# Shaping a minibinder's interface with a DUF2783 protein

The target is a DUF2783 domain-containing protein from the Rhizobium/Agrobacterium group. Its binding site is a largely hydrophobic surface formed by several helices and bordered by polar side chains and loops.

Target sequence: MPTPLIRNPVNPEQLTLLQEVFDTTCSEHEIEKDSPDAEALALILVNSLQKGSSEKDQLEALAEALVQSR

Starting minibinder, 87 residues: SRQEVLRALAEWIISQARRVPKISKKTERLVERALSEPPTEESLFELLIDVLKSNQRAKGRELLKDSQFFFRHLFRIAAKQIEEELQ

Predicted starting complex, target first:
């Protein structure tokens, strides 16, 4: 079960990484950034970080898997 | 209640601000306002964006021009998680 952001704060470096992966994934797959698909992407990236996955390539692979499963 | 959620969000964002080595004067004023006045979604989102921009400048990174979409989603995620805890 994912840890709430207020109990396990994400540091600013991690937030920048998530934002970069989010932006790149939306651009590459033509996902509108205010769409439900983008919302799902953001949620999965945040949850993955809370579980300890902070490497860029791991986050990019997760984003790609989500896009492929839609 | 909604105000309880907004107050918890304010505390979370202020904690992020305190981790930045040097925040801007604008961000300092927004923090003081968030502590002294009832927060709104708009005021908290402005504060969050300013905190994140201050951190990127402190680390010598470029400002993220399209960052508002992701951070708005992050804001909504945090709010929903807080709502679930308050139930």
């Amino acid at each position: 079960m994912p840890t709430p952001l207020i109990r396990n704060p994400v540091n600013p470096e991690q937030l920048t990484l998530l934002q970069e992966v989010f932006d790149t994934t939306c651009s590459e797959h033509e996902i509108e950034k205010d769409s439900p698909d983008a919302e799902a992407l953001a949620l999965i990236l945040v949850n993955s970080l809370q579980k300890g996955s902070s490497e860029k390539d791991q986050l990019e692979a997760l984003a790609e898997a989500l896009v492929q499963s839609r | 209640s909604r105000q309880e959620v907004l107050r918890a969000l304010a505390e979370w964002i202020i904690s992020q601000a305190r981790r930045v080595p040097k925040i801007s004067k604008k961000t300092e004023r927004l923090v003081e306002r968030a502590l002294s006045e009832p927060p709104t979604e708009e005021s908290l989102f402005e504060l969050l964006i300013d905190v994140l921009k201050s951190n990127q400048r402190a680390k010598g990174r470029e400002l993220l021009k399209d960052s508002q979409f992701f951070f708005r989603h992050l804001f909504r995620i945090a709010a929903k998680q807080i709502e679930e805890e308050l139930q």

All structures here are computed, and every effect on binding is a prediction drawn from them rather than a measurement.

The binder lays helix 4 across the site, while helices 1 and 3 meet the target's N-terminal portion. Each trial mutates the parent, meaning the best design so far, and is compared with it.

## Along helix 4

Trial 1 makes I77M+E85R. The binder's I77 rests against target A42 and L43, and its E85 forms a salt bridge with target R7. The pair is predicted to bind worse. M77 reaches target P2, L5, L43 and V46, while R85 puts a positive charge beside R7, and binder Q16 loses a hydrogen bond to the target backbone. Charge repulsion is a plausible cause, but the two mutations are not tested separately.

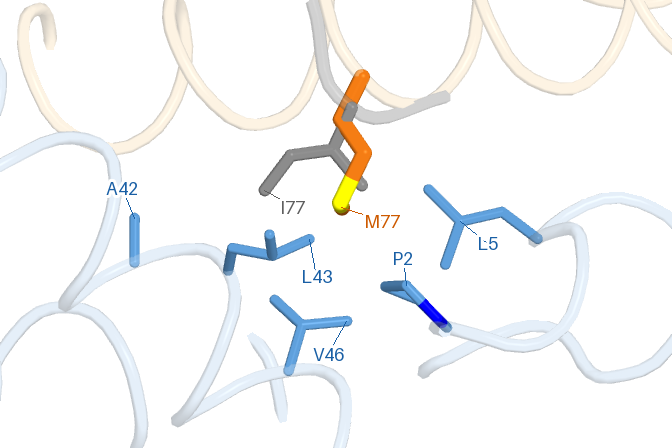
I77M near target P2, L5, A42, L43 and V46, with the old side chain in gray, the new one in orange and target residues in blue. In every panel, a dashed line is a polar contact in that particular model; some don't hold up in repeat predictions, and the text doesn't count them.

Trial 2, F69P, replaces a ring that touches the target's loop residues K33 and D34. Predicted binding is about the same, and the parent stays. Proline still touches K33, and the backbone of binder D66 gains a hydrogen bond to that residue. The ring seems to add little at this polar edge.

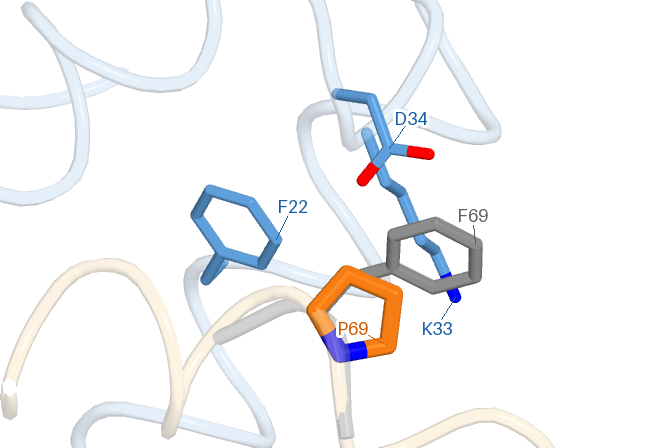
F69P beside target F22, K33 and D34.

In trial 3, A78V enlarges a side chain that faces target L5. This variant is predicted to bind far better and becomes the parent. Valine touches the same leucine, while binder W12 and F71 both gain contact with target L15. Its two extra methyl groups probably fill spare room and help the surrounding hydrophobic residues settle together. A mutation can thus matter without acquiring a new partner of its own.

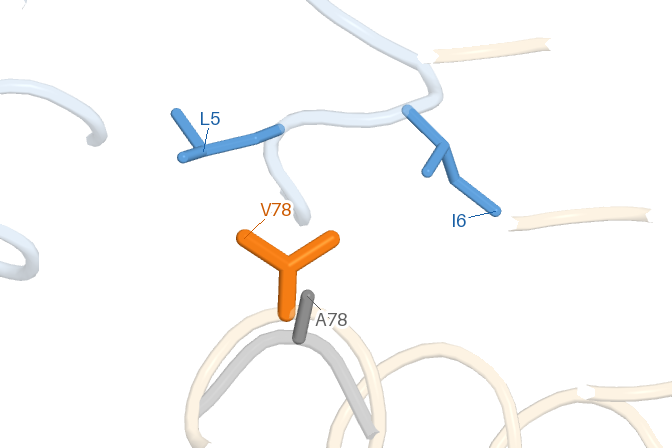
A78V next to target L5 and I6.

## Around the target's L5 and L15

Trial 4 tests W12L in helix 1, where the tryptophan spans target L5, I6 and L15. The prediction is for worse binding. Leucine touches P4 and I6 but misses both target leucines, and the salt bridge from binder E85 to target R7 also disappears. The smaller side chain apparently cannot cover the patch as the broad indole ring does.

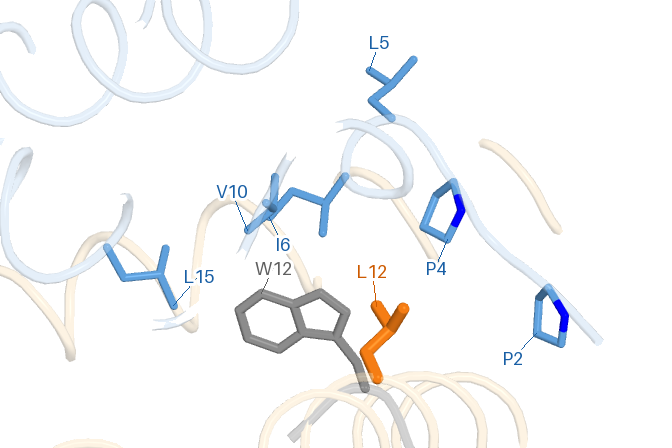
W12L among target P2, P4, L5, I6, V10 and L15.

Trial 5, L74G, removes a side chain in the middle of helix 4 that contacts target L15. The design is predicted to bind far worse, and no reliable bound arrangement emerges. Glycine would be expected both to leave a hydrophobic gap and to make the helix more flexible.

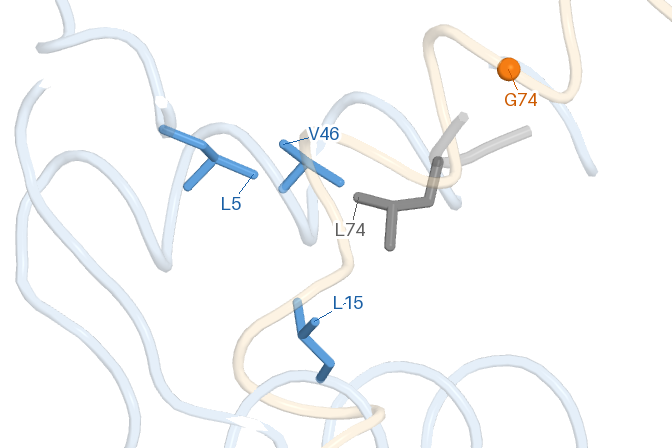
L74G, overlaid on the parent's pose, with target L5, L15 and V46.

## Helix 3 and neighboring positions on helix 4

Trial 6 introduces L52R in helix 3, where leucine lies against target P12 and L15. It is predicted to bind better and is carried forward. Arginine hydrogen-bonds to target T16 and the backbone of P12, and binder S67 gains a hydrogen bond to target Q19. These polar links may outweigh the accompanying losses, which include the contacts of binder W12 and F71 with target L15.

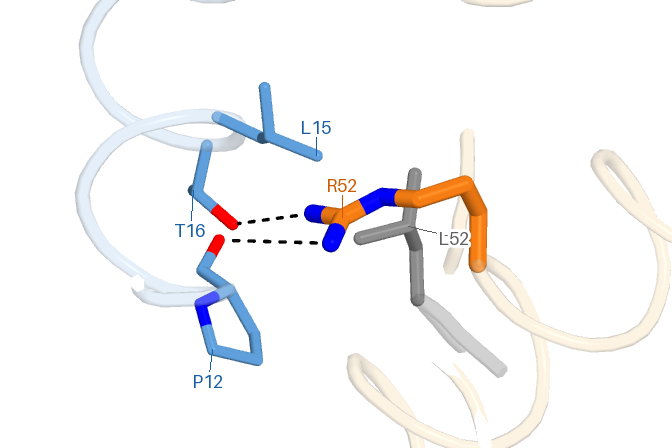
L52R beside target P12, L15 and T16.

Trial 7 makes R52M+S67E. In the parent, R52 hydrogen-bonds to target P12 and T16, and S67, on helix 4, to target Q19 and D23. The combination is predicted to bind better, so both mutations enter the parent. Methionine makes nonpolar contact with P12 and L15, while binder W12 regains L15 and adds a hydrogen bond to the backbone of target L5. E67 sits near the like charge of D23, which is usually unfavorable. Improved packing may explain the gain, but neither mutation can be credited alone.

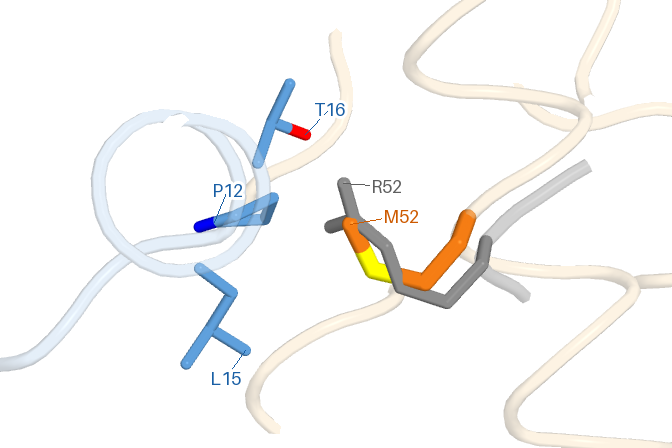
R52M beside target P12, L15 and T16.

In trial 8, L74D puts a carboxylate where the binder's leucine meets target L15. Predicted binding is far worse, with no dependable model of the complex. Burying a charge would be costly here. Since glycine fares similarly, the likely common cause is the loss of a hydrophobic side chain that also favors a helix.

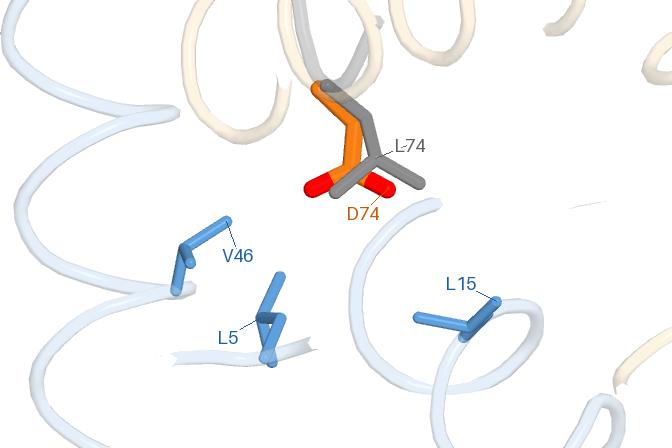
L74D, overlaid on the parent's pose, with target L5, L15 and V46.

Trial 9, F69E, exchanges the ring beside target K33 and D34 for an acidic side chain. The prediction is essentially unchanged, and the parent keeps F69. Glutamate touches K33 without forming a salt bridge. This position probably has enough access to water to accommodate a charge.

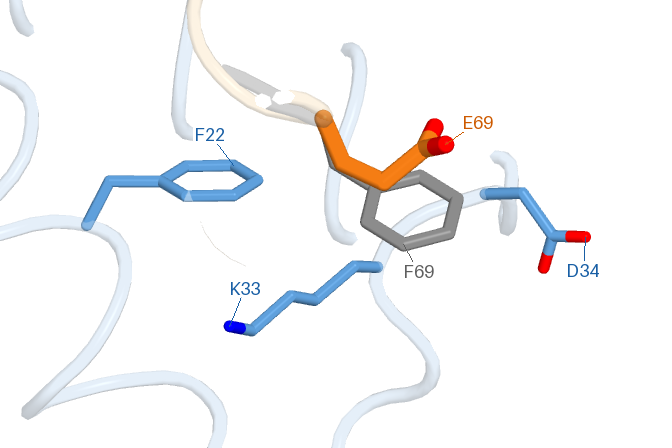
F69E near target F22, K33 and D34.

Trial 10 tries M52F at the methionine touching target P12 and L15. It is predicted to bind about as well as the parent and is not kept. Phenylalanine meets the same two residues, with small gains and losses elsewhere. There seems to be room for a ring, but little additional surface for it to cover.

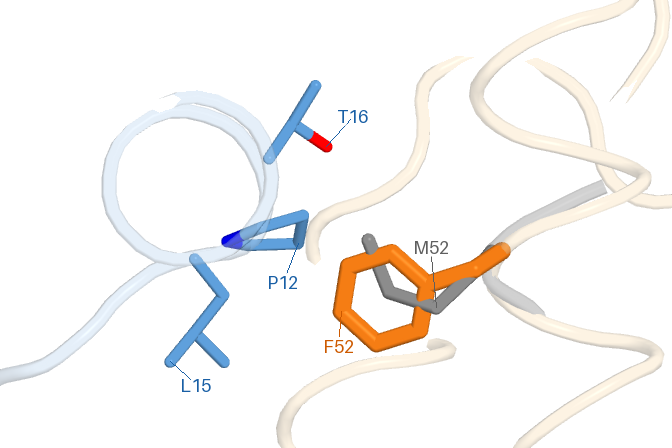
M52F against target P12, L15 and T16.

## Along the target helix from P12 to D23

Trial 11 is F70L, at a helix 4 ring surrounded by target L18, Q19, F22, A42 and V46. The variant is predicted to bind far worse. Leucine retains L18, Q19 and F22 but no longer reaches A42 or V46, and binder W12 loses its hold on target L5 and L15. Phenylalanine appears to bridge two target helices, and shortening that bridge may shift the whole binder. New hydrogen bonds from helix 3 do not make up the difference.

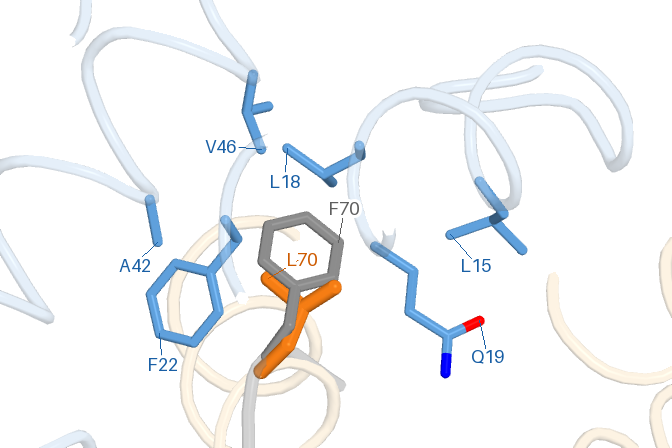
F70L among target L15, L18, Q19, F22, A42 and V46.

Trial 12, Q56R, lengthens a helix 3 residue that only grazes target T16 and Q19. Predicted binding holds level, so Q56 stays. Arginine does form a hydrogen bond to Q19, but an exposed bond competes with water and may bring little net benefit.

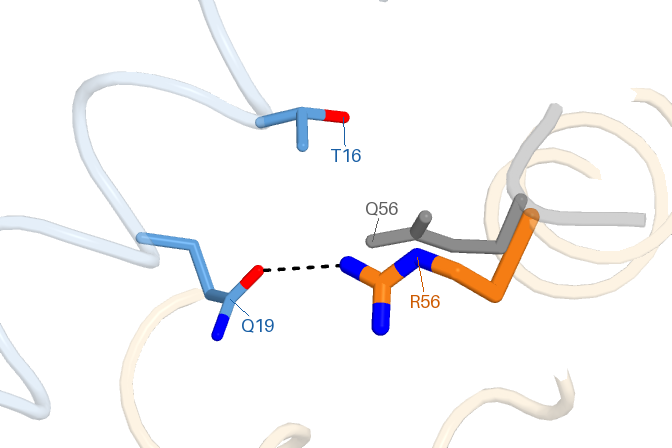
Q56R near target T16 and Q19.

In trial 13, N55D alters the adjacent binder residue, which touches target P12 and hydrogen-bonds to T16. The design is predicted to bind much like the parent, which is retained. Aspartate keeps the P12 contact and loses the hydrogen bond, suggesting that this bond contributes little.

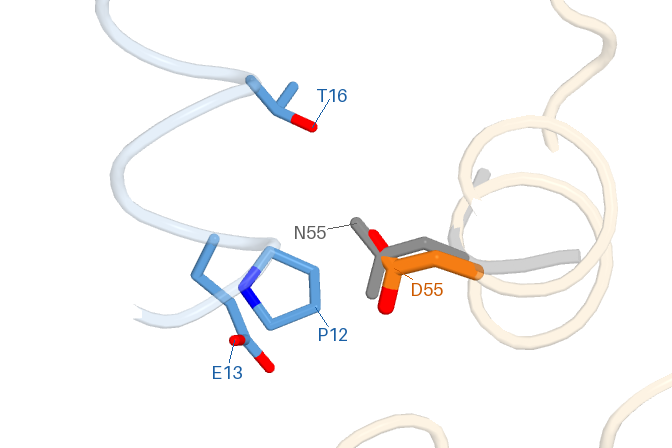
N55D near target P12, E13 and T16.

## The start of helix 4, by the target's F22 and K33

Trial 14, F69Y+F70Y, adds a hydroxyl to each of two rings. F69 borders target K33 and D34, while F70 sits among target L18, Q19, F22, A42 and V46. Together the mutations are predicted to bind worse. Y69 keeps its neighbors, but Y70 loses V46, and binder W12, R19 and Q81 lose hydrogen bonds to the target backbone. Given the tolerance of position 69, a polar group in the hydrophobic pocket at 70 is the likelier cause, though this trial does not isolate it.

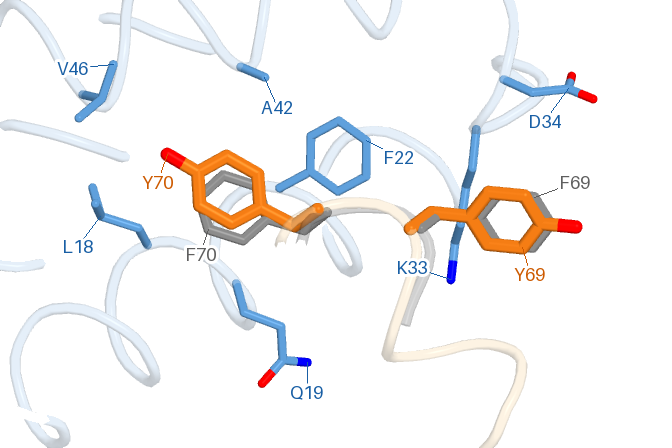
F69Y+F70Y with target L18, Q19, F22, K33, D34, A42 and V46.

Trial 15 makes D66I, at a residue whose backbone hydrogen-bonds to target K33. The prediction is for far worse binding, and the binder cannot be placed reliably. A backbone contact alone does not explain this. Aspartate often stabilizes the beginning of a helix, and here it forms a salt bridge with K33 in the starting design, so isoleucine may remove either kind of support.

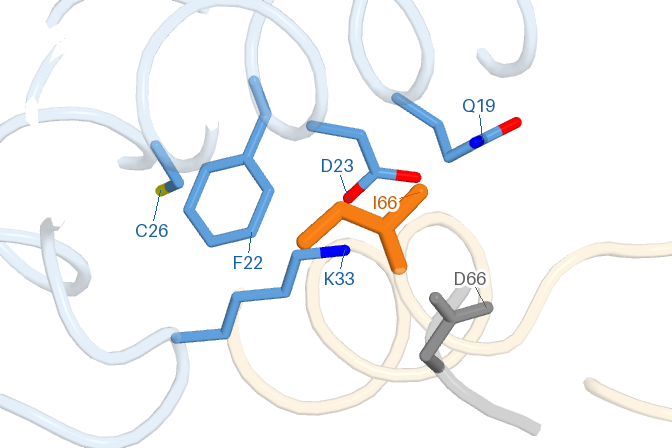
D66I, overlaid on the parent's pose, with target Q19, F22, D23, C26 and K33.

Trial 16, F70K, substitutes lysine for the ring that links target L18, Q19 and F22 with A42 and V46. It is predicted to bind far worse and yields no trustworthy complex. A flexible, charged side chain is probably a poor match for the pocket. Taken with leucine and tyrosine, it suggests that both size and nonpolar character matter here.

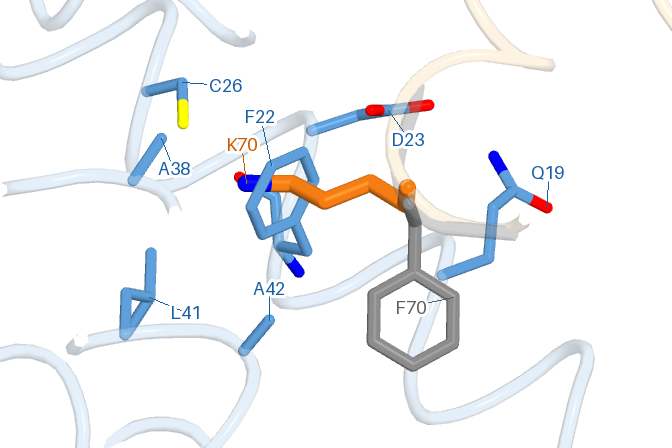
F70K, overlaid on the parent's pose, with target Q19, F22, D23, C26, A38, L41 and A42.

## The whole interface

The best design is the variant from trial 7, which differs from the start by L52M+S67E+A78V. It is predicted to bind far better than the starting design, and its modeled interface is well defined.

Final sequence: SRQEVLRALAEWIISQARRVPKISKKTERLVERALSEPPTEESLFELLIDVMKSNQRAKGRELLKDEQFFFRHLFRIVAKQIEEELQ

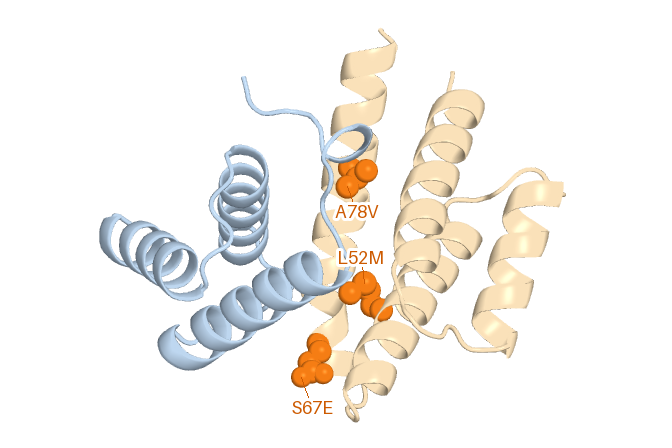
The final complex, with the target in pale blue, the binder in pale orange and the side chains that differ from the start as orange spheres.

The predictions favor a binder with a closely fitted hydrophobic face. It carries phenylalanine at 70 to bridge two target helices, leucine at 74 against target L15, valine rather than alanine at 78 against target L5, and tryptophan at 12 across target L5, I6 and L15. They also favor keeping aspartate at 66, although the reason is less clear.

The edges allow more choice. Binder position 52 accepts methionine or phenylalanine against target P12 and L15, and even arginine is predicted to do better there than leucine. Position 69 tolerates very different side chains, and losing a hydrogen bond at 55 or adding one at 56 makes little predicted difference. E67 is in the best design, but its own effect is unknown.

The predictions argue against shrinking the side chains at 12, 70 or 74, and against placing a charge at 70 or 74. With less certainty, because these were tried only alongside other mutations, they also disfavor a hydroxyl on the ring at 70 and a positive charge at 85, opposite target R7.